Researcher: The target is an AfsR/SARP family transcriptional regulator from Micromonospora echinofusca.

Target sequence: MEDRLEAELACGRHREITPELEILTATEPLRERLCHQFMLALYRSGRQVDALRVYRRTREALIDGLGLEPGRSLQELQHRILEHDTKIQVPALVG

Starting nanobody, numbered sequentially along the chain: QVQLVESGGGLVQPGGSLRLSCAASGFTLSNAGMGWYRQAPGKQRELVARFANGGRTRYADSVKGRFTISGDNAKNTVYLQMNSLKPEDTAVYYCNAVLVDRDGYYSPDQYWGQGTQVTVSS

Predicted complex (target, then binder):
Amino acid sequence: MEDRLEAELACGRHREITPELEILTATEPLRERLCHQFMLALYRSGRQVDALRVYRRTREALIDGLGLEPGRSLQELQHRILEHDTKIQVPALVG
Amino acid sequence: QVQLVESGGGLVQPGGSLRLSCAASGFTLSNAGMGWYRQAPGKQRELVARFANGGRTRYADSVKGRFTISGDNAKNTVYLQMNSLKPEDTAVYYCNAVLVDRDGYYSPDQYWGQGTQVTVSS
């Protein structure tokens, strides 16, 4: 499943898989790779604020459920999205 | 193959102390989130103590100030020091690991030891 979603992202099908990823990440909020794929799909669809909200929700779930901050790859994606937001001077976001 | 082996449980009087050990194999502690959970009869398994990312710790409110989680990367072992034990601490204590995969994500799989019994009674 995650390998298929990764292949669809590589083919530029981020808009087509976004509804599926929304359901999967809501059902399994601790599966970081699914959350990473959802954040990337949202970001590529121009929905960077929504991508950052997914990160925040995932972080809260990991802290509450496992007592862990997100892993390195999820944190790196969040930083890249913030850097793009900074470059285009979008109003500052909490988070 | 991932294995977690708990030891150090036993019978202790109220006010006493125990130190639990969790020897890990099949991964290194630096590539995992490690923790201790407990389950009393008829109750749900609950978090006792956990290492957060970057070495920060979390404790259940019921054990704060009495229990300390620690790790020894050289021995690949996590410990739970339990002081001022109460009858309410009676439970099977389980070691838990959540591994980081090679892509830098925590795996959805959790690994559990078989547990060690702690009984606190007069």

Modeller: All structures and binding effects here come from computation, not measurement.

Researcher: What does R56→K + Y105→V do to the starting design?

Modeller: It ranks far worse, with no reliable binding pose. The binder's R56, in CDR2, has no steady target contact, whereas Y105, in CDR3, rests against target E32, R33, H36 and S73 and hydrogen-bonds to H36. Valine is probably too short to cover that patch, though the substitutions are not separated.

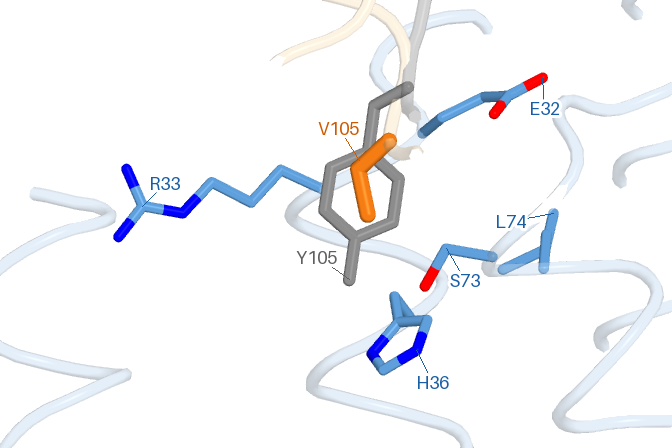
Y105→V beside target E32, R33, H36 and S73, with the old side chain gray, the new one orange and target residues blue. Here and below, any dashes link polar atoms that lie close in one sampled model; only those that persist from model to model count as bonds in the text.

Researcher: And R58→Y, in CDR2?

Modeller: This design ranks better and becomes the running best. Both residues lie against target G67. Glycine leaves its backbone exposed, and a flat ring may cover it better than a flexible, charged chain.

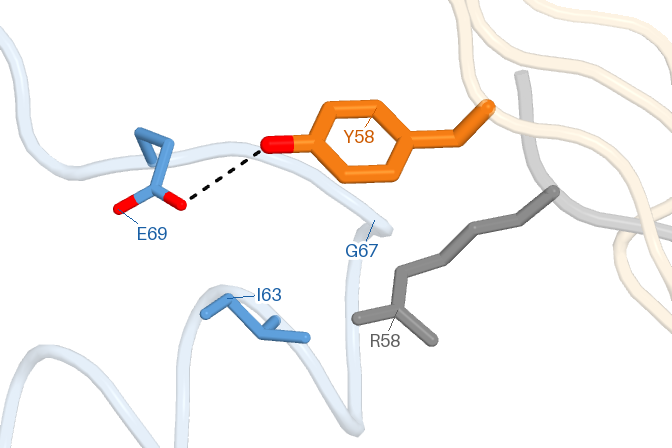
R58→Y near target I63, G67 and E69.

Researcher: From there, what about Y58→I + Y106→I?

Modeller: The pair is predicted to destabilize the complex. I58 only grazes target G67. In CDR3, I106 retains the tyrosine's backbone hydrogen bond to target E32 and its contacts with E32, L68, P70 and G71. The binder's N53 gains hydrogen bonds to the backbone of target E69 and P70, which apparently cannot offset replacing the rings.

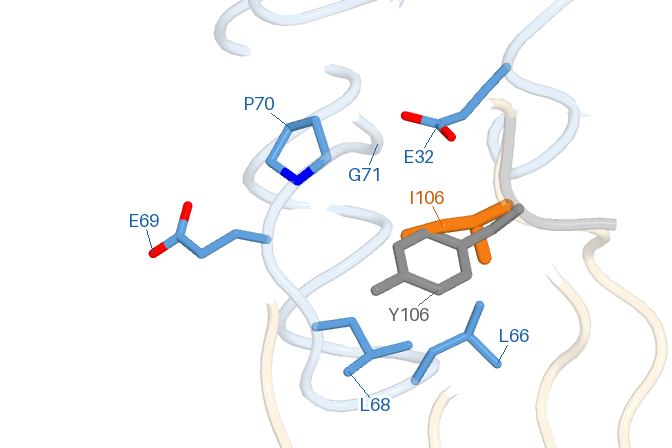
Y106→I among target E32, L68, P70 and G71.

Researcher: How does R50→K fare in CDR2?

Modeller: It ranks far worse. Like arginine, lysine hydrogen-bonds to the backbone of target L66 and touches G67 and L68, and the binder's P108 even gains contact with target L30. The contacts don't explain the drop, though arginine's broad, flat tip may fit this backbone better.

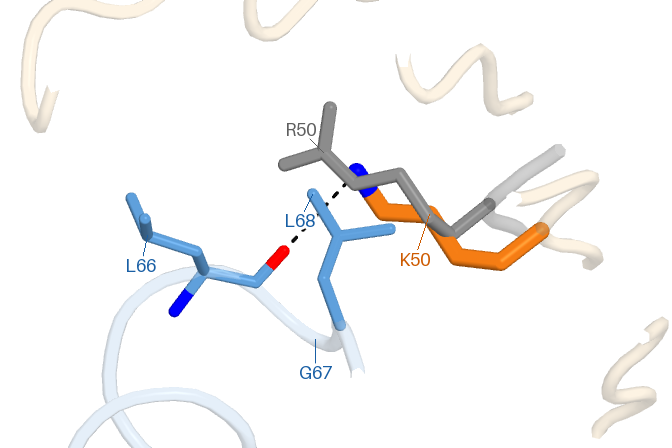
R50→K beside target L66, G67 and L68.

Researcher: What about D103→R + Y105→H in CDR3?

Modeller: That ranks far worse, and the binder has no dependable placement. D103 normally bonds through its backbone to target S73, while Y105 covers the patch around target R33 and H36. A positive charge near R33 could be unwelcome, as could the smaller, more polar ring.

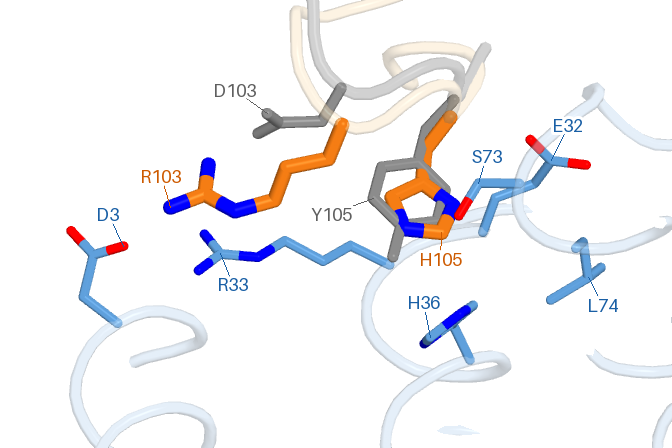
Y105→H and D103→R near target E32, R33, H36 and S73.

Researcher: And V100→Q + R102→P, in the same loop?

Modeller: Together they are predicted to stabilize the complex, and both join the running best. V100 has no steady contact, but glutamine hydrogen-bonds to the side chain and backbone of target R72. Where the binder's R102 only brushes R72, P102 bonds to it through its backbone. Proline may also stiffen the loop, and it removes a positive charge near an arginine. Neither substitution can take the credit alone.

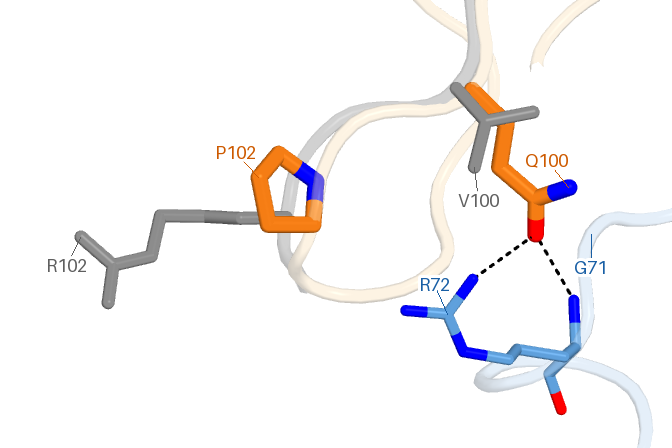
V100→Q and R102→P beside target G71 and R72.

Researcher: What happens with Y58→N?

Modeller: The design ranks worse. Asparagine does not hold the tyrosine's contact with target G67, and the binder's framework residue L47 loses touch with target L66. A short polar side chain seems unable to cover this edge.

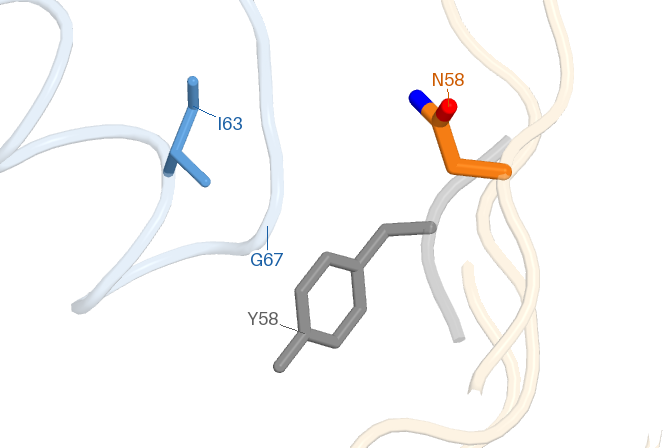
Y58→N near target I63 and G67.

Researcher: And G33→W + Y58→H?

Modeller: These are predicted to destabilize the complex. In the binder's CDR1, W33 presses against target L68, which glycine scarcely reaches, and H58 still meets target G67. The binder's Y106 gains a hydrogen bond to target E69's backbone, but Q100 loses its bond to R72's backbone. Tryptophan's bulk may disturb CDR3, or histidine may cover G67 less well.

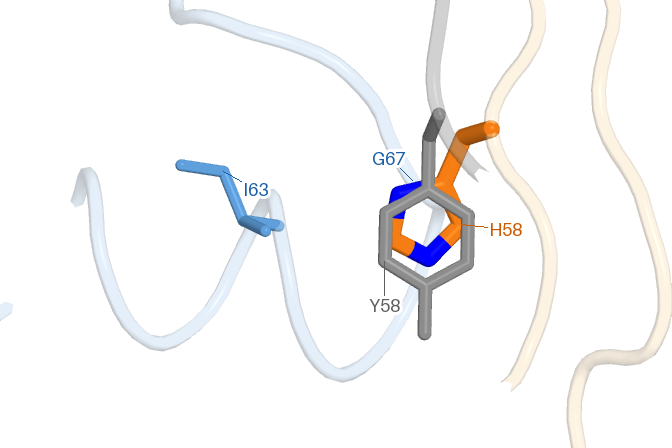
Y58→H near target I63 and G67.

Researcher: How about G104→Y + Y106→N, in CDR3?

Modeller: It ranks far worse, and the pose shifts. G104 pairs its backbone with target R72 and S73, whereas Y104 pairs with target R33 and leans on E32 and G71. N106 gives up the tyrosine's contacts and merely skims target R31. New contacts form, but the binder's L47, R50 and Y58 lose theirs with target L68, L66 or G67. The original fit plausibly depends on a compact glycine, the large ring, or both.

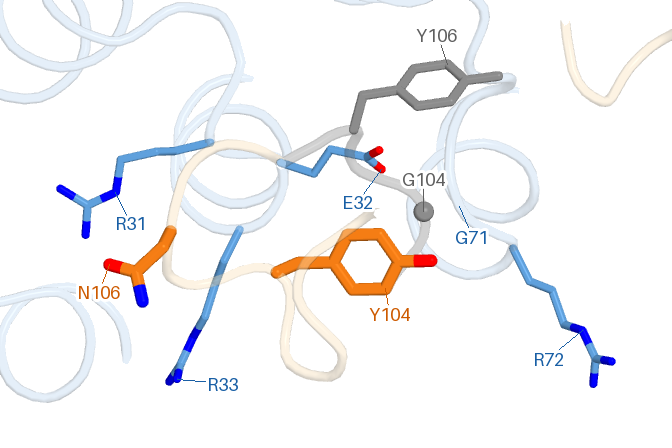
G104→Y and Y106→N near target R31, E32, R33, G71 and R72, with the old binder laid onto the new pose.

Researcher: What does V98→I + Q100→V do in that loop?

Modeller: The ranking is essentially unchanged, so the running best stays. Isoleucine meets target L66 and L68 just as valine does. V100 gives up glutamine's hydrogen bonds to target R72, while the binder's D103 gains a salt bridge to target R33. Gains and losses may cancel, or the glutamine may matter less than its bonds suggest.

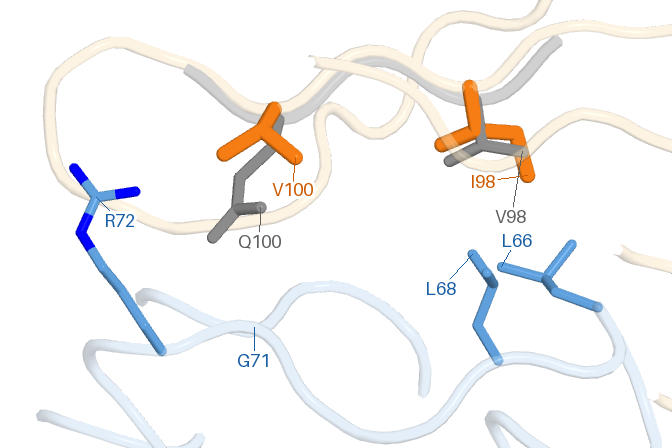
V98→I and Q100→V near target L66, L68, G71 and R72.

Researcher: And R50→I + Y106→V?

Modeller: This ranks far worse, with no trustworthy pose. Isoleucine cannot supply R50's side-chain hydrogen bond to the backbone of target L66, and valine has much less surface than Y106 to offer target E32, L68, P70 and G71. Either loss could contribute.

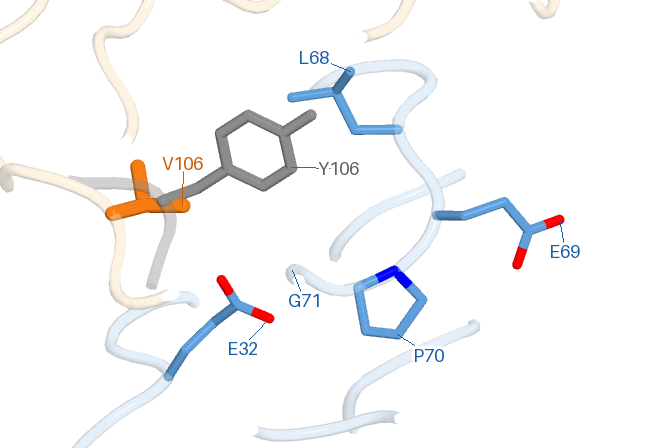
Y106→V near target E32, L68, P70 and G71, with the variant laid onto the earlier design's pose.

Researcher: What about Y105→F + P108→L, both in CDR3?

Modeller: The design ranks better and takes over as the running best. F105 keeps the ring's contacts with target E32, R33, H36 and S73, suggesting the hydroxyl is dispensable. L108 reaches target L30 as well as R31, which proline already touches, bringing two leucines together. The binder's D101 and D103 also form salt bridges with target R33. The gain belongs to the pair.

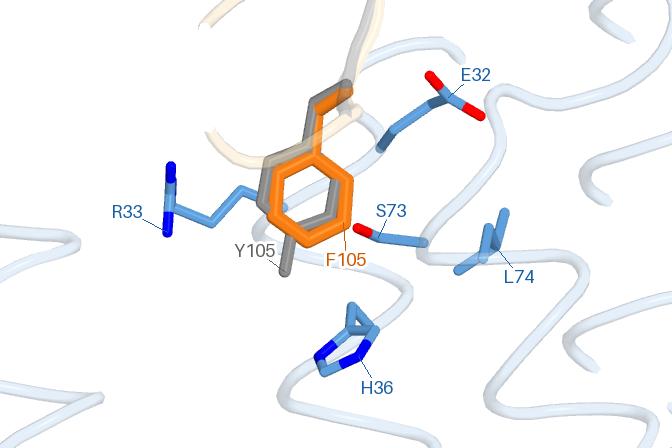
Y105→F against target E32, R33, H36 and S73.

Researcher: What does Y106→I do on its own?

Modeller: It is predicted to destabilize the complex. Isoleucine keeps the backbone bond to target E32 and the same neighbors, even adding target L62, but the binder's D101 loses its salt bridge to target R33. The ring may hold CDR3 in a shape that a branched side chain supports less well.

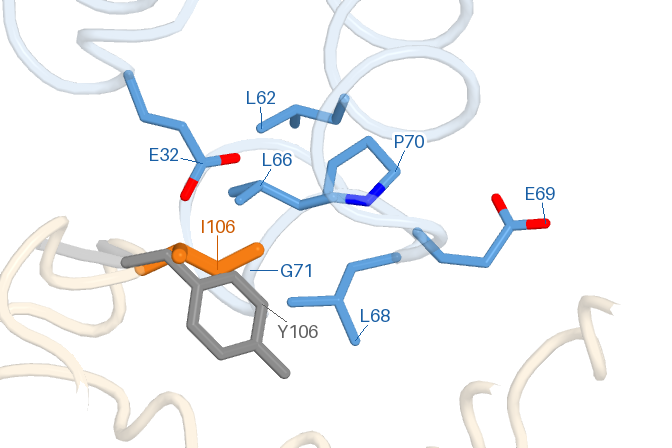
Y106→I among target E32, L62, L68, P70 and G71.

Researcher: And A52→Q, in CDR2?

Modeller: That is predicted to stabilize the complex, making it the running best. Alanine hardly reaches target L68. Glutamine lies along L68 and E69 and hydrogen-bonds to E69's backbone, so its length and polar tip both appear useful, although the binder's L108 loses contact with target R31.

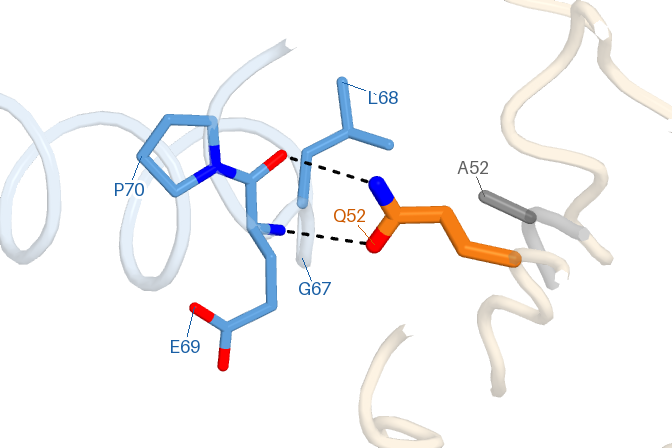
A52→Q beside target L68 and E69.

Researcher: How does Q52→L compare?

Modeller: It ranks far worse. Leucine cannot make the hydrogen bond and only brushes target L68 and E69, while the binder's Y58 loses contact with target G67. This exposed backbone seems to suit an amide better than a branched hydrocarbon.

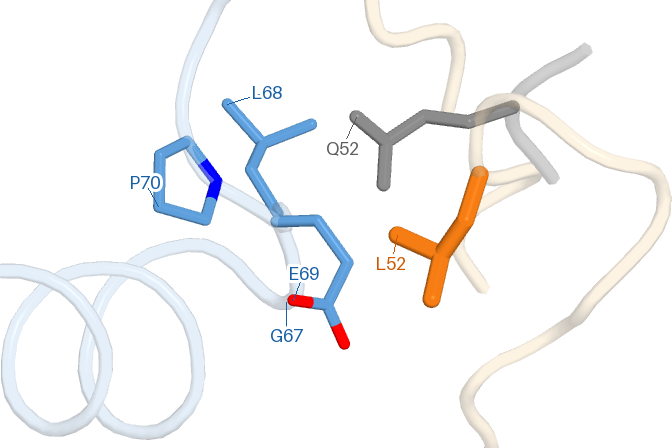
Q52→L near target G67, L68 and E69.

Researcher: What about G104→V + F105→L?

Modeller: The pair ranks far worse, leaving the pose uncertain. Valine may hinder the backbone pairing that G104 makes with target R72 and S73, and leucine lacks the flat face that F105 presents to target E32, R33 and H36. Their effects can't be told apart.

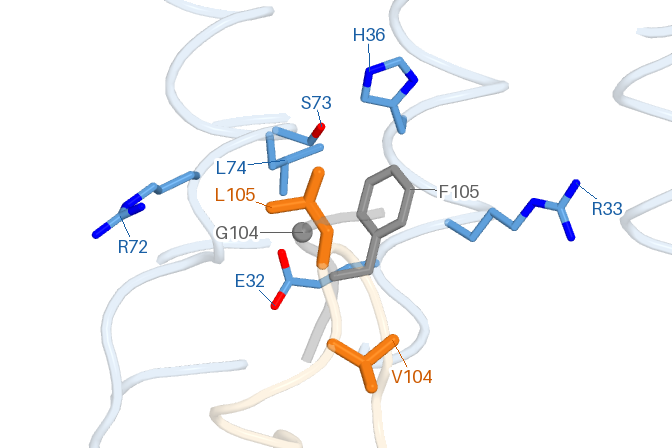
F105→L and G104→V near target E32, R33, H36, R72 and S73.

Researcher: And Q52→L + Q100→V?

Modeller: This design ranks far worse, with no convincing placement. It removes the amides that hydrogen-bond to target E69 and R72. Q52→L alone already causes a large drop, so this says little about position 100.

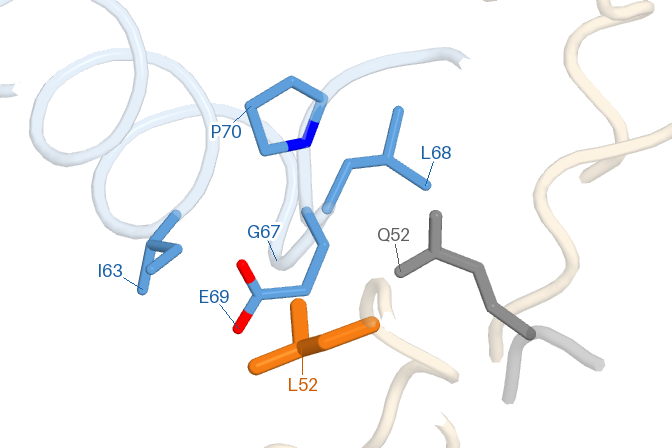
Q52→L near target G67, L68 and E69, with the variant laid onto the earlier design's pose.

Researcher: What does G33→K do in CDR1?

Modeller: It is predicted to destabilize the complex substantially. Lysine makes fuller contact with target L68 than glycine, but the binder's Q52 leaves target E69 and bonds to G67's backbone instead. The binder's Y37 and Y106 gain hydrogen bonds to the target backbone, and its R56 moves away from the like charge of target R59, yet these do not compensate. As with tryptophan, a large side chain here may displace useful neighbors.

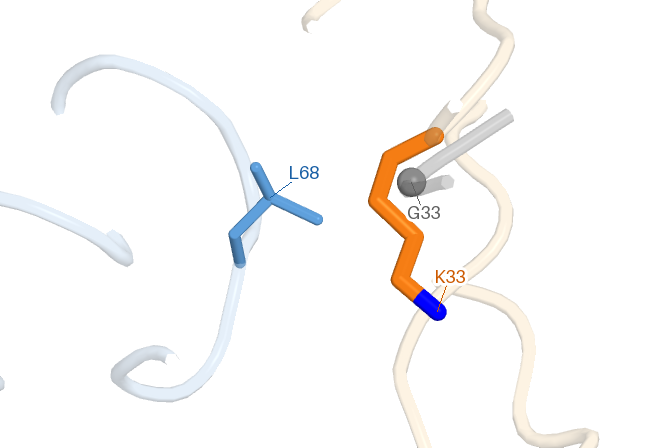
G33→K beside target L68.

Researcher: Which design is best overall?

Modeller: The one carrying A52→Q + R58→Y + V100→Q + R102→P + Y105→F + P108→L. It ranks far better than the start, and its interface is predicted with confidence.

Final sequence: QVQLVESGGGLVQPGGSLRLSCAASGFTLSNAGMGWYRQAPGKQRELVARFQNGGRTYYADSVKGRFTISGDNAKNTVYLQMNSLKPEDTAVYYCNAVLQDPDGFYSLDQYWGQGTQVTVSS

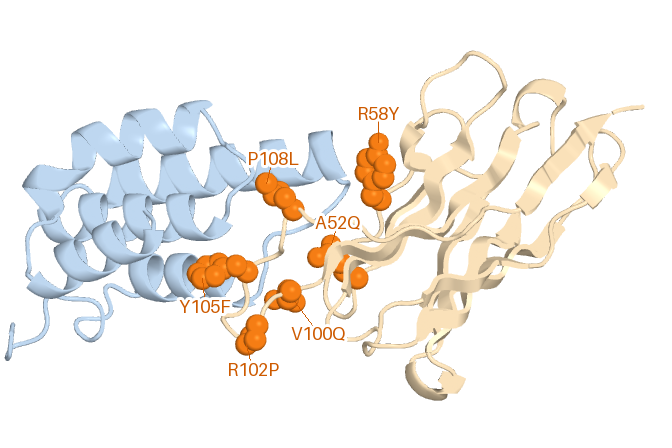
The final complex, with the target pale blue, the binder pale orange and side chains that differ from the start as orange spheres.

Researcher: What does this target want from a binder?

Modeller: Along the target's L66 to E69 stretch, the predictions favor CDR2 side chains suited to exposed backbone: arginine at 50, glutamine at 52 and tyrosine at 58. The nonpolar V98 in CDR3 meets target L68.

Elsewhere in CDR3, they favor aromatic rings at 105 and 106, lying against the target's E32 to H36 and L68 to G71 regions. The best design also keeps G104 for backbone pairing with target R72 and S73, and D101 and D103 opposite target R33. Q100 and P102 at target R72, and L108 at target L30, have support only from combined substitutions.

The predictions argue against lysine at 50, leucine at 52, asparagine at 58 and isoleucine at 106. Designs that enlarge the binder's G33 or G104, or replace the six-membered ring at 105, also rank worse, though mostly with a second substitution present. An added contact is not enough if it displaces those already there.